Mutating a nanobody against a phage tail assembly protein

Target, a phage tail assembly protein from Enterobacterales: MQFTETGTLAYGVQHNGVIHRDFEIRLQTVGDEIEVVAEVGSDIVDANFTVHLLARTLLRLGSIPAEEITPELLKDNLIYEDYTALLKAGRGAKKKLMDMKNGSETTDSTASSSASSDSLKPTSDA

Starting nanobody, numbered sequentially rather than by an antibody scheme: QVQLQESGGGLVQAGGSLRLSCAASGNTYGLNPMGWYRQAPGKEREFVAAITLAGFTKYADSVKGRFTISRDNAKNTVYLQMNSLKPEDTAVYYCASDARIYWGQGTQVTVSS

All structures and mutation effects here are computed, not measured.

Trial 1. N27D+Y29R changes CDR1, where Asn27 rests against target Arg91 and makes a backbone hydrogen bond to it, and Tyr29 touches target Lys94. Versus the starting design, our current lead, the variant is predicted to bind equally well. In a shifted pose, Asp27 keeps the backbone bond, which needs no particular side chain. Arg29 puts a positive charge beside Lys94, perhaps offset by a new contact between binder Ala54 and target Val30.

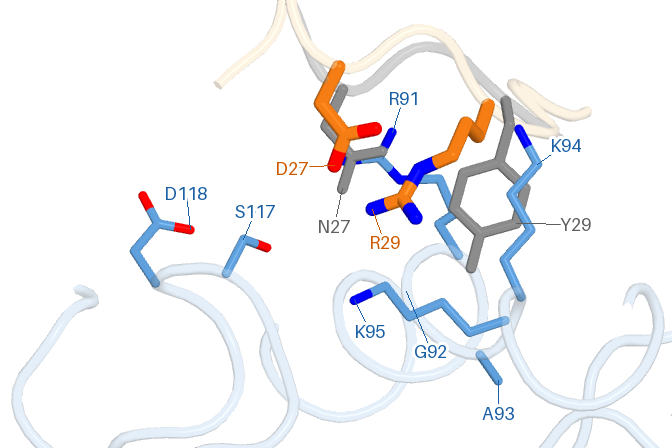
N27D+Y29R near target Arg91 and Lys94, with old side chains gray, new ones orange and target residues blue. Here and below, any dashes link polar atoms that lie close in one sampled model; a bond that most other predictions lack is treated as absent in the text.

Trial 2. K58R replaces a CDR2 lysine that forms a salt bridge with target Asp43 and leans on Ile44. This variant is expected to bind about as tightly as the current lead, which stays. The pose shifts, and arginine trades the salt bridge for a hydrogen bond to the target's Ser42 backbone, apparently an even exchange.

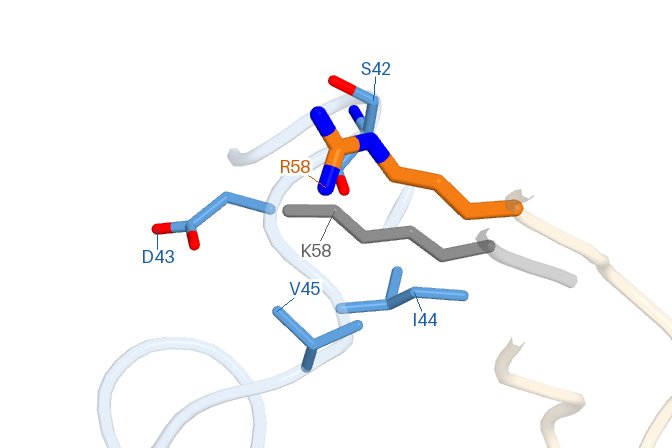
K58R beside target Ser42, Asp43 and Ile44.

Trial 3. A54S alters a CDR2 alanine that touches target Glu33 and bonds to it through the backbone. The calculations indicate that it is neutral toward complex formation, and it is not kept. Serine adds a hydrogen bond to Glu33 in a shifted pose, perhaps only repaying the cost of displacing water.

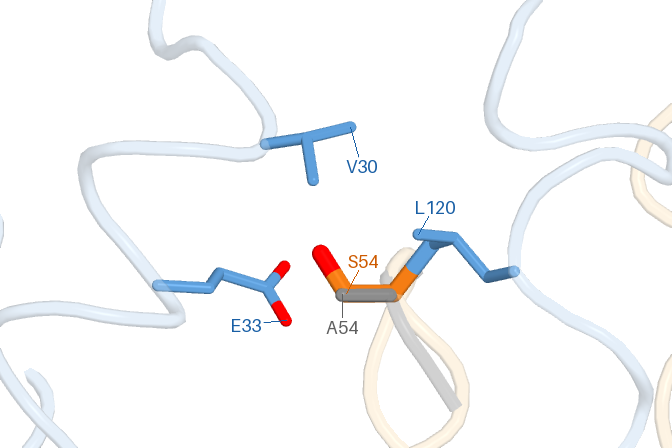
A54S near target Val30 and Glu33, with the old binder laid onto the new pose.

Trial 4. Y102V shortens a CDR3 residue lying against target Arg91. Once it is in the sequence, predicted affinity is essentially unchanged, and the current lead stays. The pose shifts and valine makes no lasting contact, suggesting that the tyrosine contributes little.

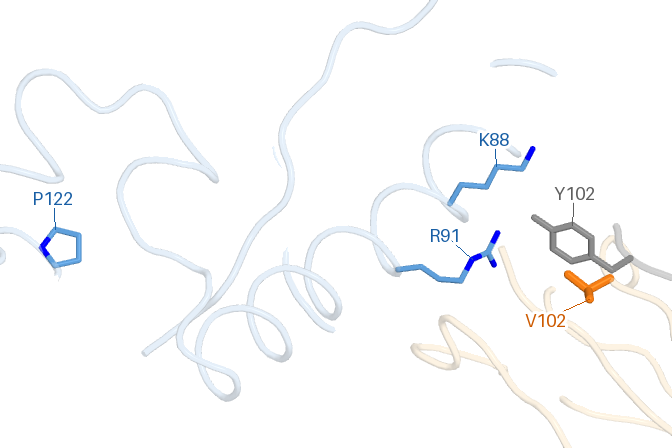
Y102V near target Lys88 and Arg91.

Trial 5. G26W+P33M changes CDR1, where Gly26 has no stable contact and Pro33 only grazes target Ile44. Versus the current lead, the pair is predicted to bind equally well, so neither is retained. With the pose shifted, Trp26 reaches target Met98, and Met33 meets target Ile44 and Val45. These added contacts do not explain the lack of improvement.

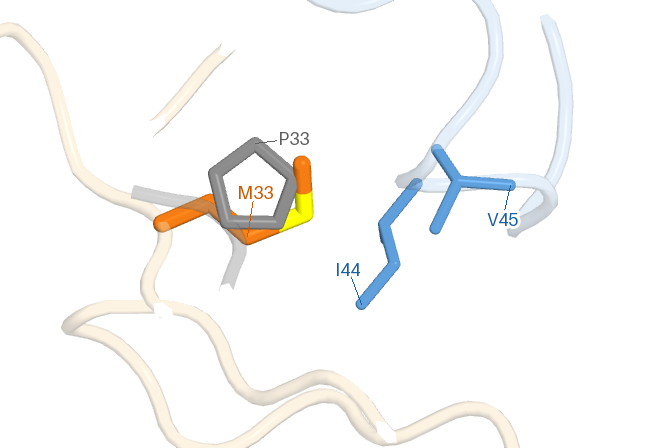
P33M beside target Ile44 and Val45.

Trial 6. N32W replaces a CDR1 asparagine that hydrogen bonds to target Gln28 and Glu33. Taken alone, it is expected to bind more tightly than the current lead, and it is carried forward. The pose shifts, setting tryptophan against the target's helical residues Thr50, Leu53, Leu54 and Leu87, with a hydrogen bond to the Leu87 backbone. Its large ring probably suits this hydrophobic patch by covering it while still offering a hydrogen bond donor.

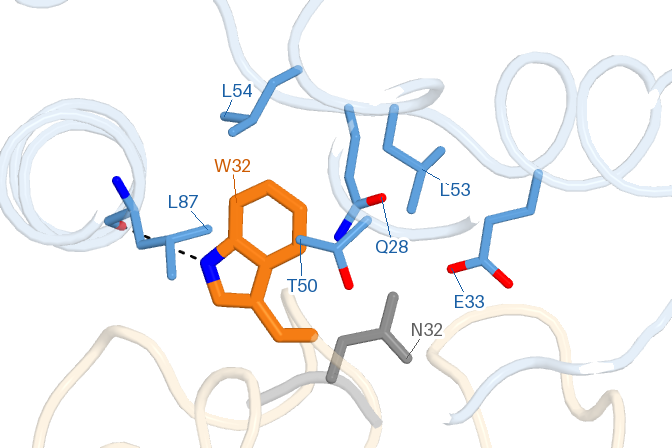
N32W among target Gln28, Glu33, Leu53, Leu54 and Leu87.

Trial 7. L31Q swaps a CDR1 leucine that touches target Leu27, Gly90, Arg91 and Lys94 and makes a backbone bond to Gln28. The calculations indicate no real effect on complex formation, so the current lead stands. Glutamine gains a hydrogen bond to the Gln28 backbone but gives up the contacts with Gly90, Arg91 and Lys94, changes that may cancel.

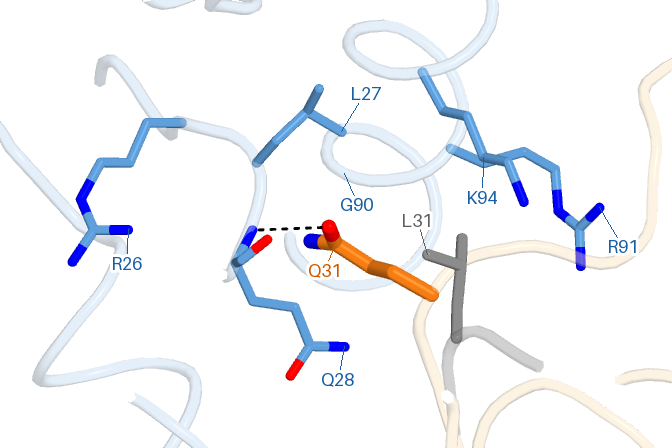
L31Q near target Leu27, Gln28, Gly90 and Lys94.

Trial 8. Y29F+L31Q repeats that mutation and removes the hydroxyl of binder Tyr29, which now makes a backbone bond to target Lys94. Once both are in the sequence, predicted affinity is higher, and both are kept. Gln31 bonds to the backbones of target Arg26, Gln28 and Gly90, while binder Trp32 reaches target Ile25. Since L31Q alone is neutral, Y29F seems to make the difference in this background. Its own contact is unchanged, so it may act by helping the loop settle.

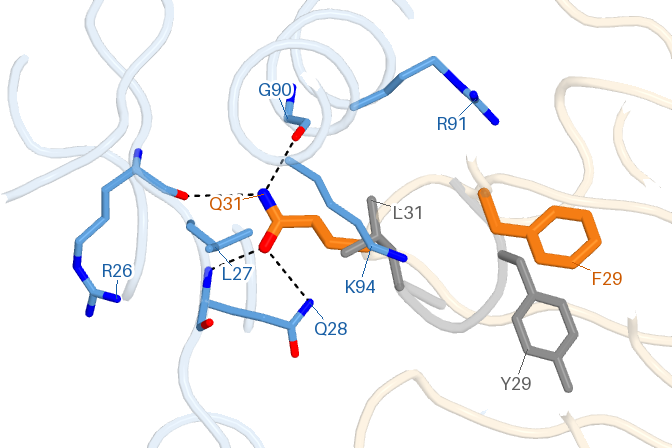
Y29F+L31Q near target Arg26, Gln28, Gly90 and Lys94.

Trial 9. W32L+K58A shrinks both the tryptophan on the target's leucine patch and the lysine paired with target Asp43. Versus the current lead, the variant is predicted to bind far worse. No reliable pose emerges. Reduced hydrophobic coverage and the missing salt bridge are both plausible causes, but cannot be separated.

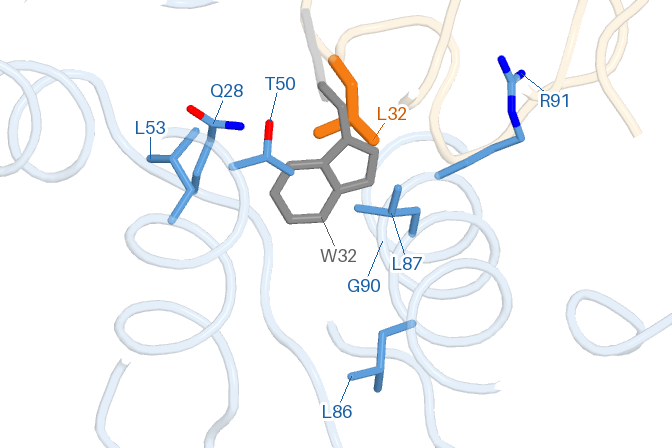
W32L laid onto the earlier design's pose, near target Leu53, Leu87 and Gly90.

Trial 10. Q31F+T52F replaces the backbone-binding Gln31 and CDR2's Thr52, which bonds to target Glu33 and touches Ile44 and Phe49. This variant is expected to bind much less tightly than the current lead. It cannot be placed with confidence. Phenylalanine cannot supply either side chain's hydrogen bonds and may be too bulky, so either mutation could be responsible.

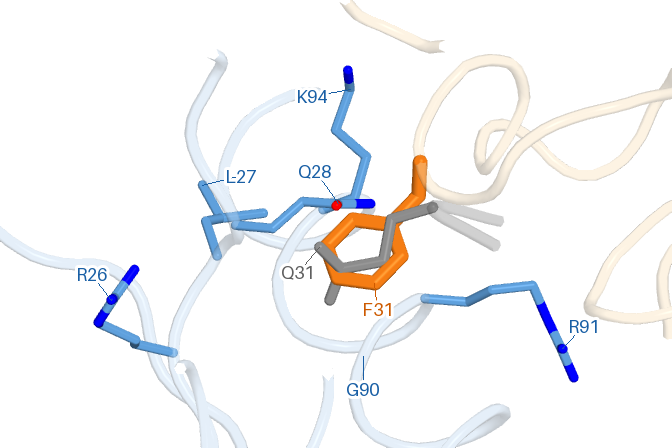
Q31F near target Arg26, Gln28 and Gly90.

Trial 11. F29R+F56N changes binder Phe29, backbone-bonded to target Lys94, and CDR2's Phe56, which covers target Glu33, Ile34 and Val37. The calculations indicate that the pair strongly disfavors complex formation, leaving the pose uncertain. Arg29 is tolerated in trial 1, so loss of the Phe56 ring from a hydrophobic helix face is the likelier cause, though the backgrounds differ.

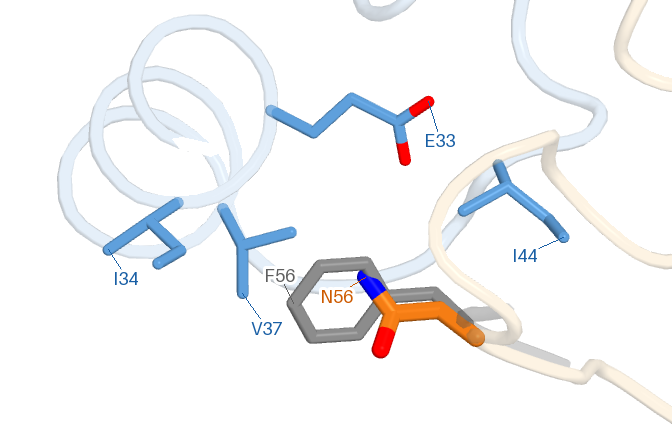
F56N laid onto the earlier design's pose, near target Glu33, Ile34 and Val37.

Trial 12. I101N replaces a CDR3 isoleucine nestled against target Thr84 and Leu87. Once it is in the sequence, predicted affinity is lower. Asparagine finds a hydrogen bond to target Tyr80 but loses both original contacts, suggesting that nonpolar packing is worth more here.

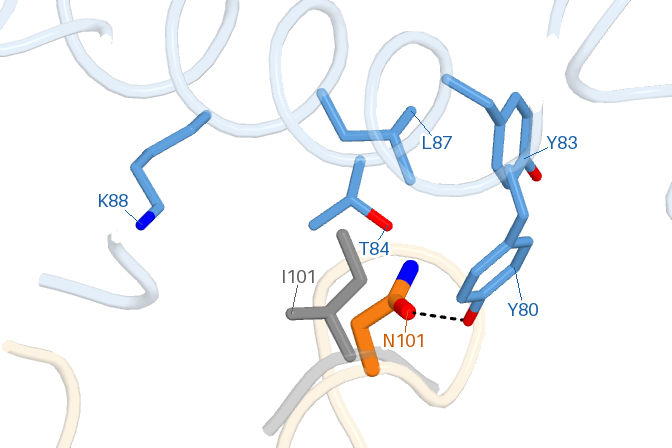
I101N near target Tyr80, Thr84 and Leu87.

Trial 13. I51E+T52I changes CDR2, where Ile51 just brushes target Ile44 and Thr52 bonds to target Glu33. Versus the current lead, the pair is predicted to bind far worse. The binder adopts a different pose, with Glu51 forming a salt bridge to target Arg91 and Ile52 touching only target Phe49. The lost hydroxyl, the added charge or both may undermine the earlier arrangement.

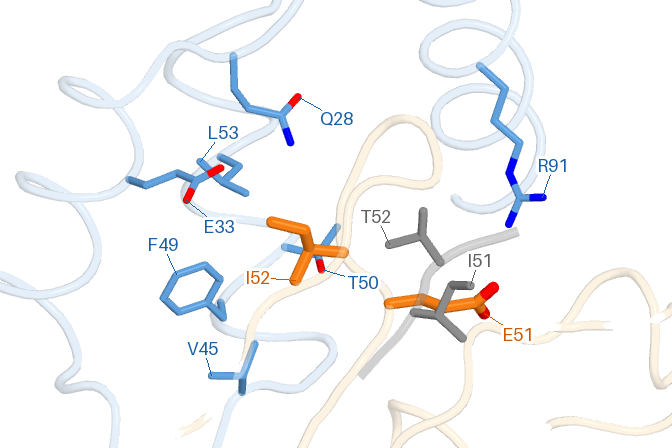
I51E+T52I near target Glu33, Phe49 and Arg91, with the old binder laid onto the new pose.

Trial 14. D98G removes the CDR3 aspartate that forms a salt bridge with target Arg91. Taken alone, it is expected to bind much less tightly than the current lead. Glycine scarcely reaches target Leu87, and binder Thr28 and Phe29 lose their backbone bonds to target Arg91 and Lys94. The salt bridge may therefore help align CDR1 too, although glycine's flexibility could also contribute.

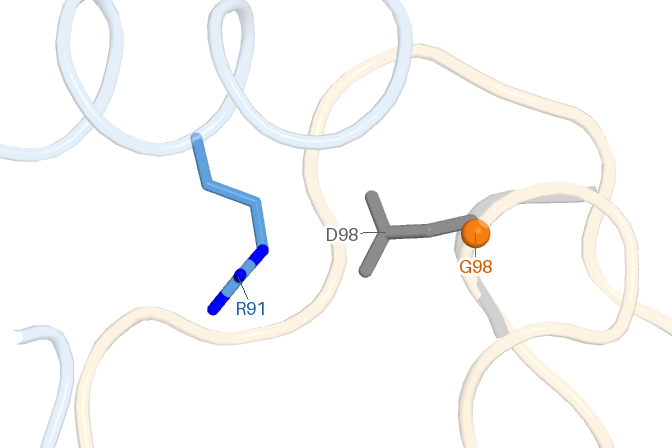
D98G beside target Arg91.

Trial 15. L53K+K58A changes CDR2's Leu53, which touches target Gln28 and makes a backbone bond to Glu33, along with Lys58, the partner of target Asp43. The calculations indicate that this strongly disfavors complex formation, and they give no dependable pose. Both variants containing K58A fare badly, which casts suspicion on it, but neither isolates it.

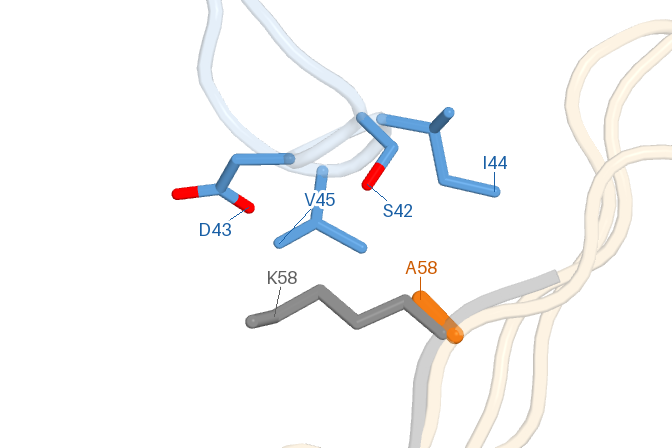
K58A laid onto the earlier design's pose, near target Asp43, Ile44 and Val45.

Trial 16. F29S+P33L replaces CDR1's Phe29, backbone-bonded to target Lys94, and Pro33, now against target Phe49. Once both are in the sequence, predicted affinity is much lower. Ser29 touches Lys94 and Leu33 meets target Ile44, but in the shifted pose binder Thr28 and Gln31 lose bonds to target Arg91 and Arg26, respectively. The aromatic ring, the rigid proline or both probably support the loop's shape.

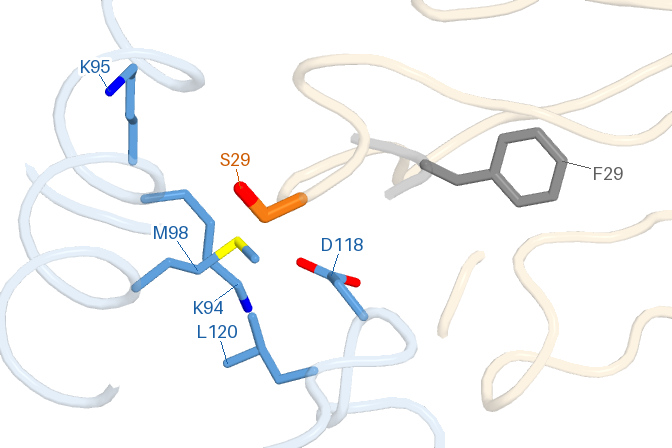
F29S near target Lys94, Lys95 and Met98, with the old binder laid onto the new pose.

Trial 17. T28Y+I101L changes CDR1's Thr28, which touches target Met98 and makes a backbone bond to Arg91, and CDR3's Ile101, against target Thr84 and Leu87. Versus the current lead, the pair is predicted to bind better, and both are carried forward. Each keeps its old contacts. Tyr28 adds a hydrogen bond to Arg91 and lies along target Arg91 and Lys95, while Leu101 also reaches target Lys88. Broader coverage of these long, partly nonpolar side chains may explain the gain, though neither mutation can take sole credit.

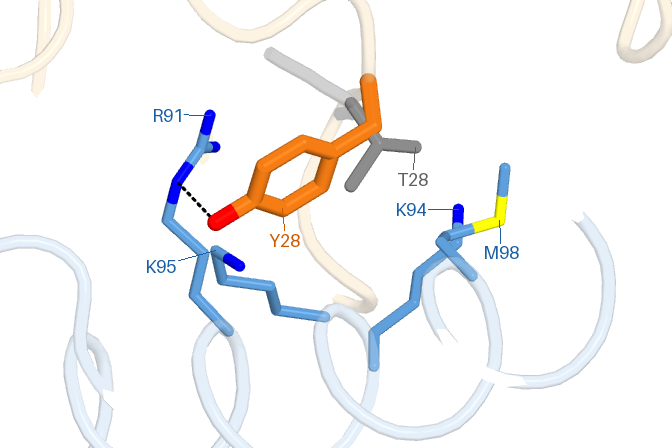
T28Y beside target Arg91, Lys95 and Met98.

Trial 18. W32Q replaces the tryptophan that contacts target Ile25, Leu53, Leu54, Leu87 and Gly90. Taken alone, it is expected to bind much less tightly than the current lead. Glutamine retains only the Leu87 contact, without the hydrogen bond, and binder Gln31 loses its bond to target Gly90. This supports reading tryptophan as a hydrophobic anchor that also steadies its neighbor.

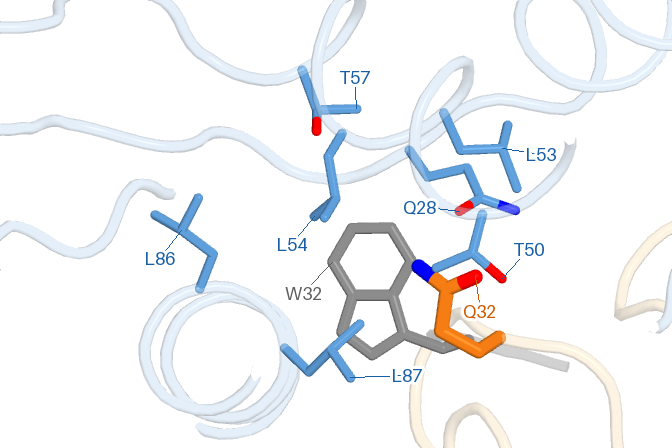
W32Q near target Leu53, Leu54 and Leu87.

The best design overall comes from trial 17 and carries T28Y+Y29F+L31Q+N32W+I101L. It is predicted to bind far better than the start, with a confidently modelled interface.

Final sequence: QVQLQESGGGLVQAGGSLRLSCAASGNYFGQWPMGWYRQAPGKEREFVAAITLAGFTKYADSVKGRFTISRDNAKNTVYLQMNSLKPEDTAVYYCASDARLYWGQGTQVTVSS

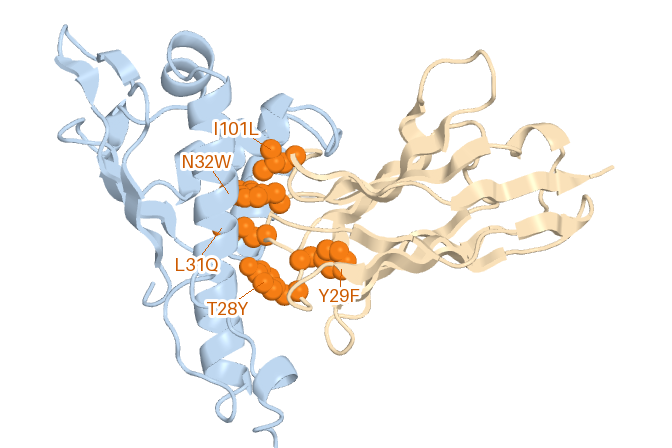
The final complex, with the target pale blue, the binder pale orange and side chains that differ from the start as orange spheres.

The predictions favor, most clearly, tryptophan at binder position 32 on the target's leucine patch, aspartate at 98 opposite target Arg91, and an aliphatic residue at 101 against target Thr84 and Leu87. In CDR1, they favor Tyr28 along the target's basic helix and Phe29 together with a backbone-binding Gln31, though these gains come from paired mutations. With less certainty, they favor keeping the binder's Pro33, a small hydroxyl side chain at 52 for target Glu33, an aromatic ring at 56 for target Ile34 and Val37, and a long basic residue at 58 for the target's Asp43 loop.

They argue against putting polar amides at the hydrophobic sites, removing the Arg91 salt bridge, or trading the hydrogen-bonding side chains at binder positions 31 and 52 for nonpolar bulk. Extra contacts alone, as at binder positions 26, 33 and 54, need not improve predicted binding.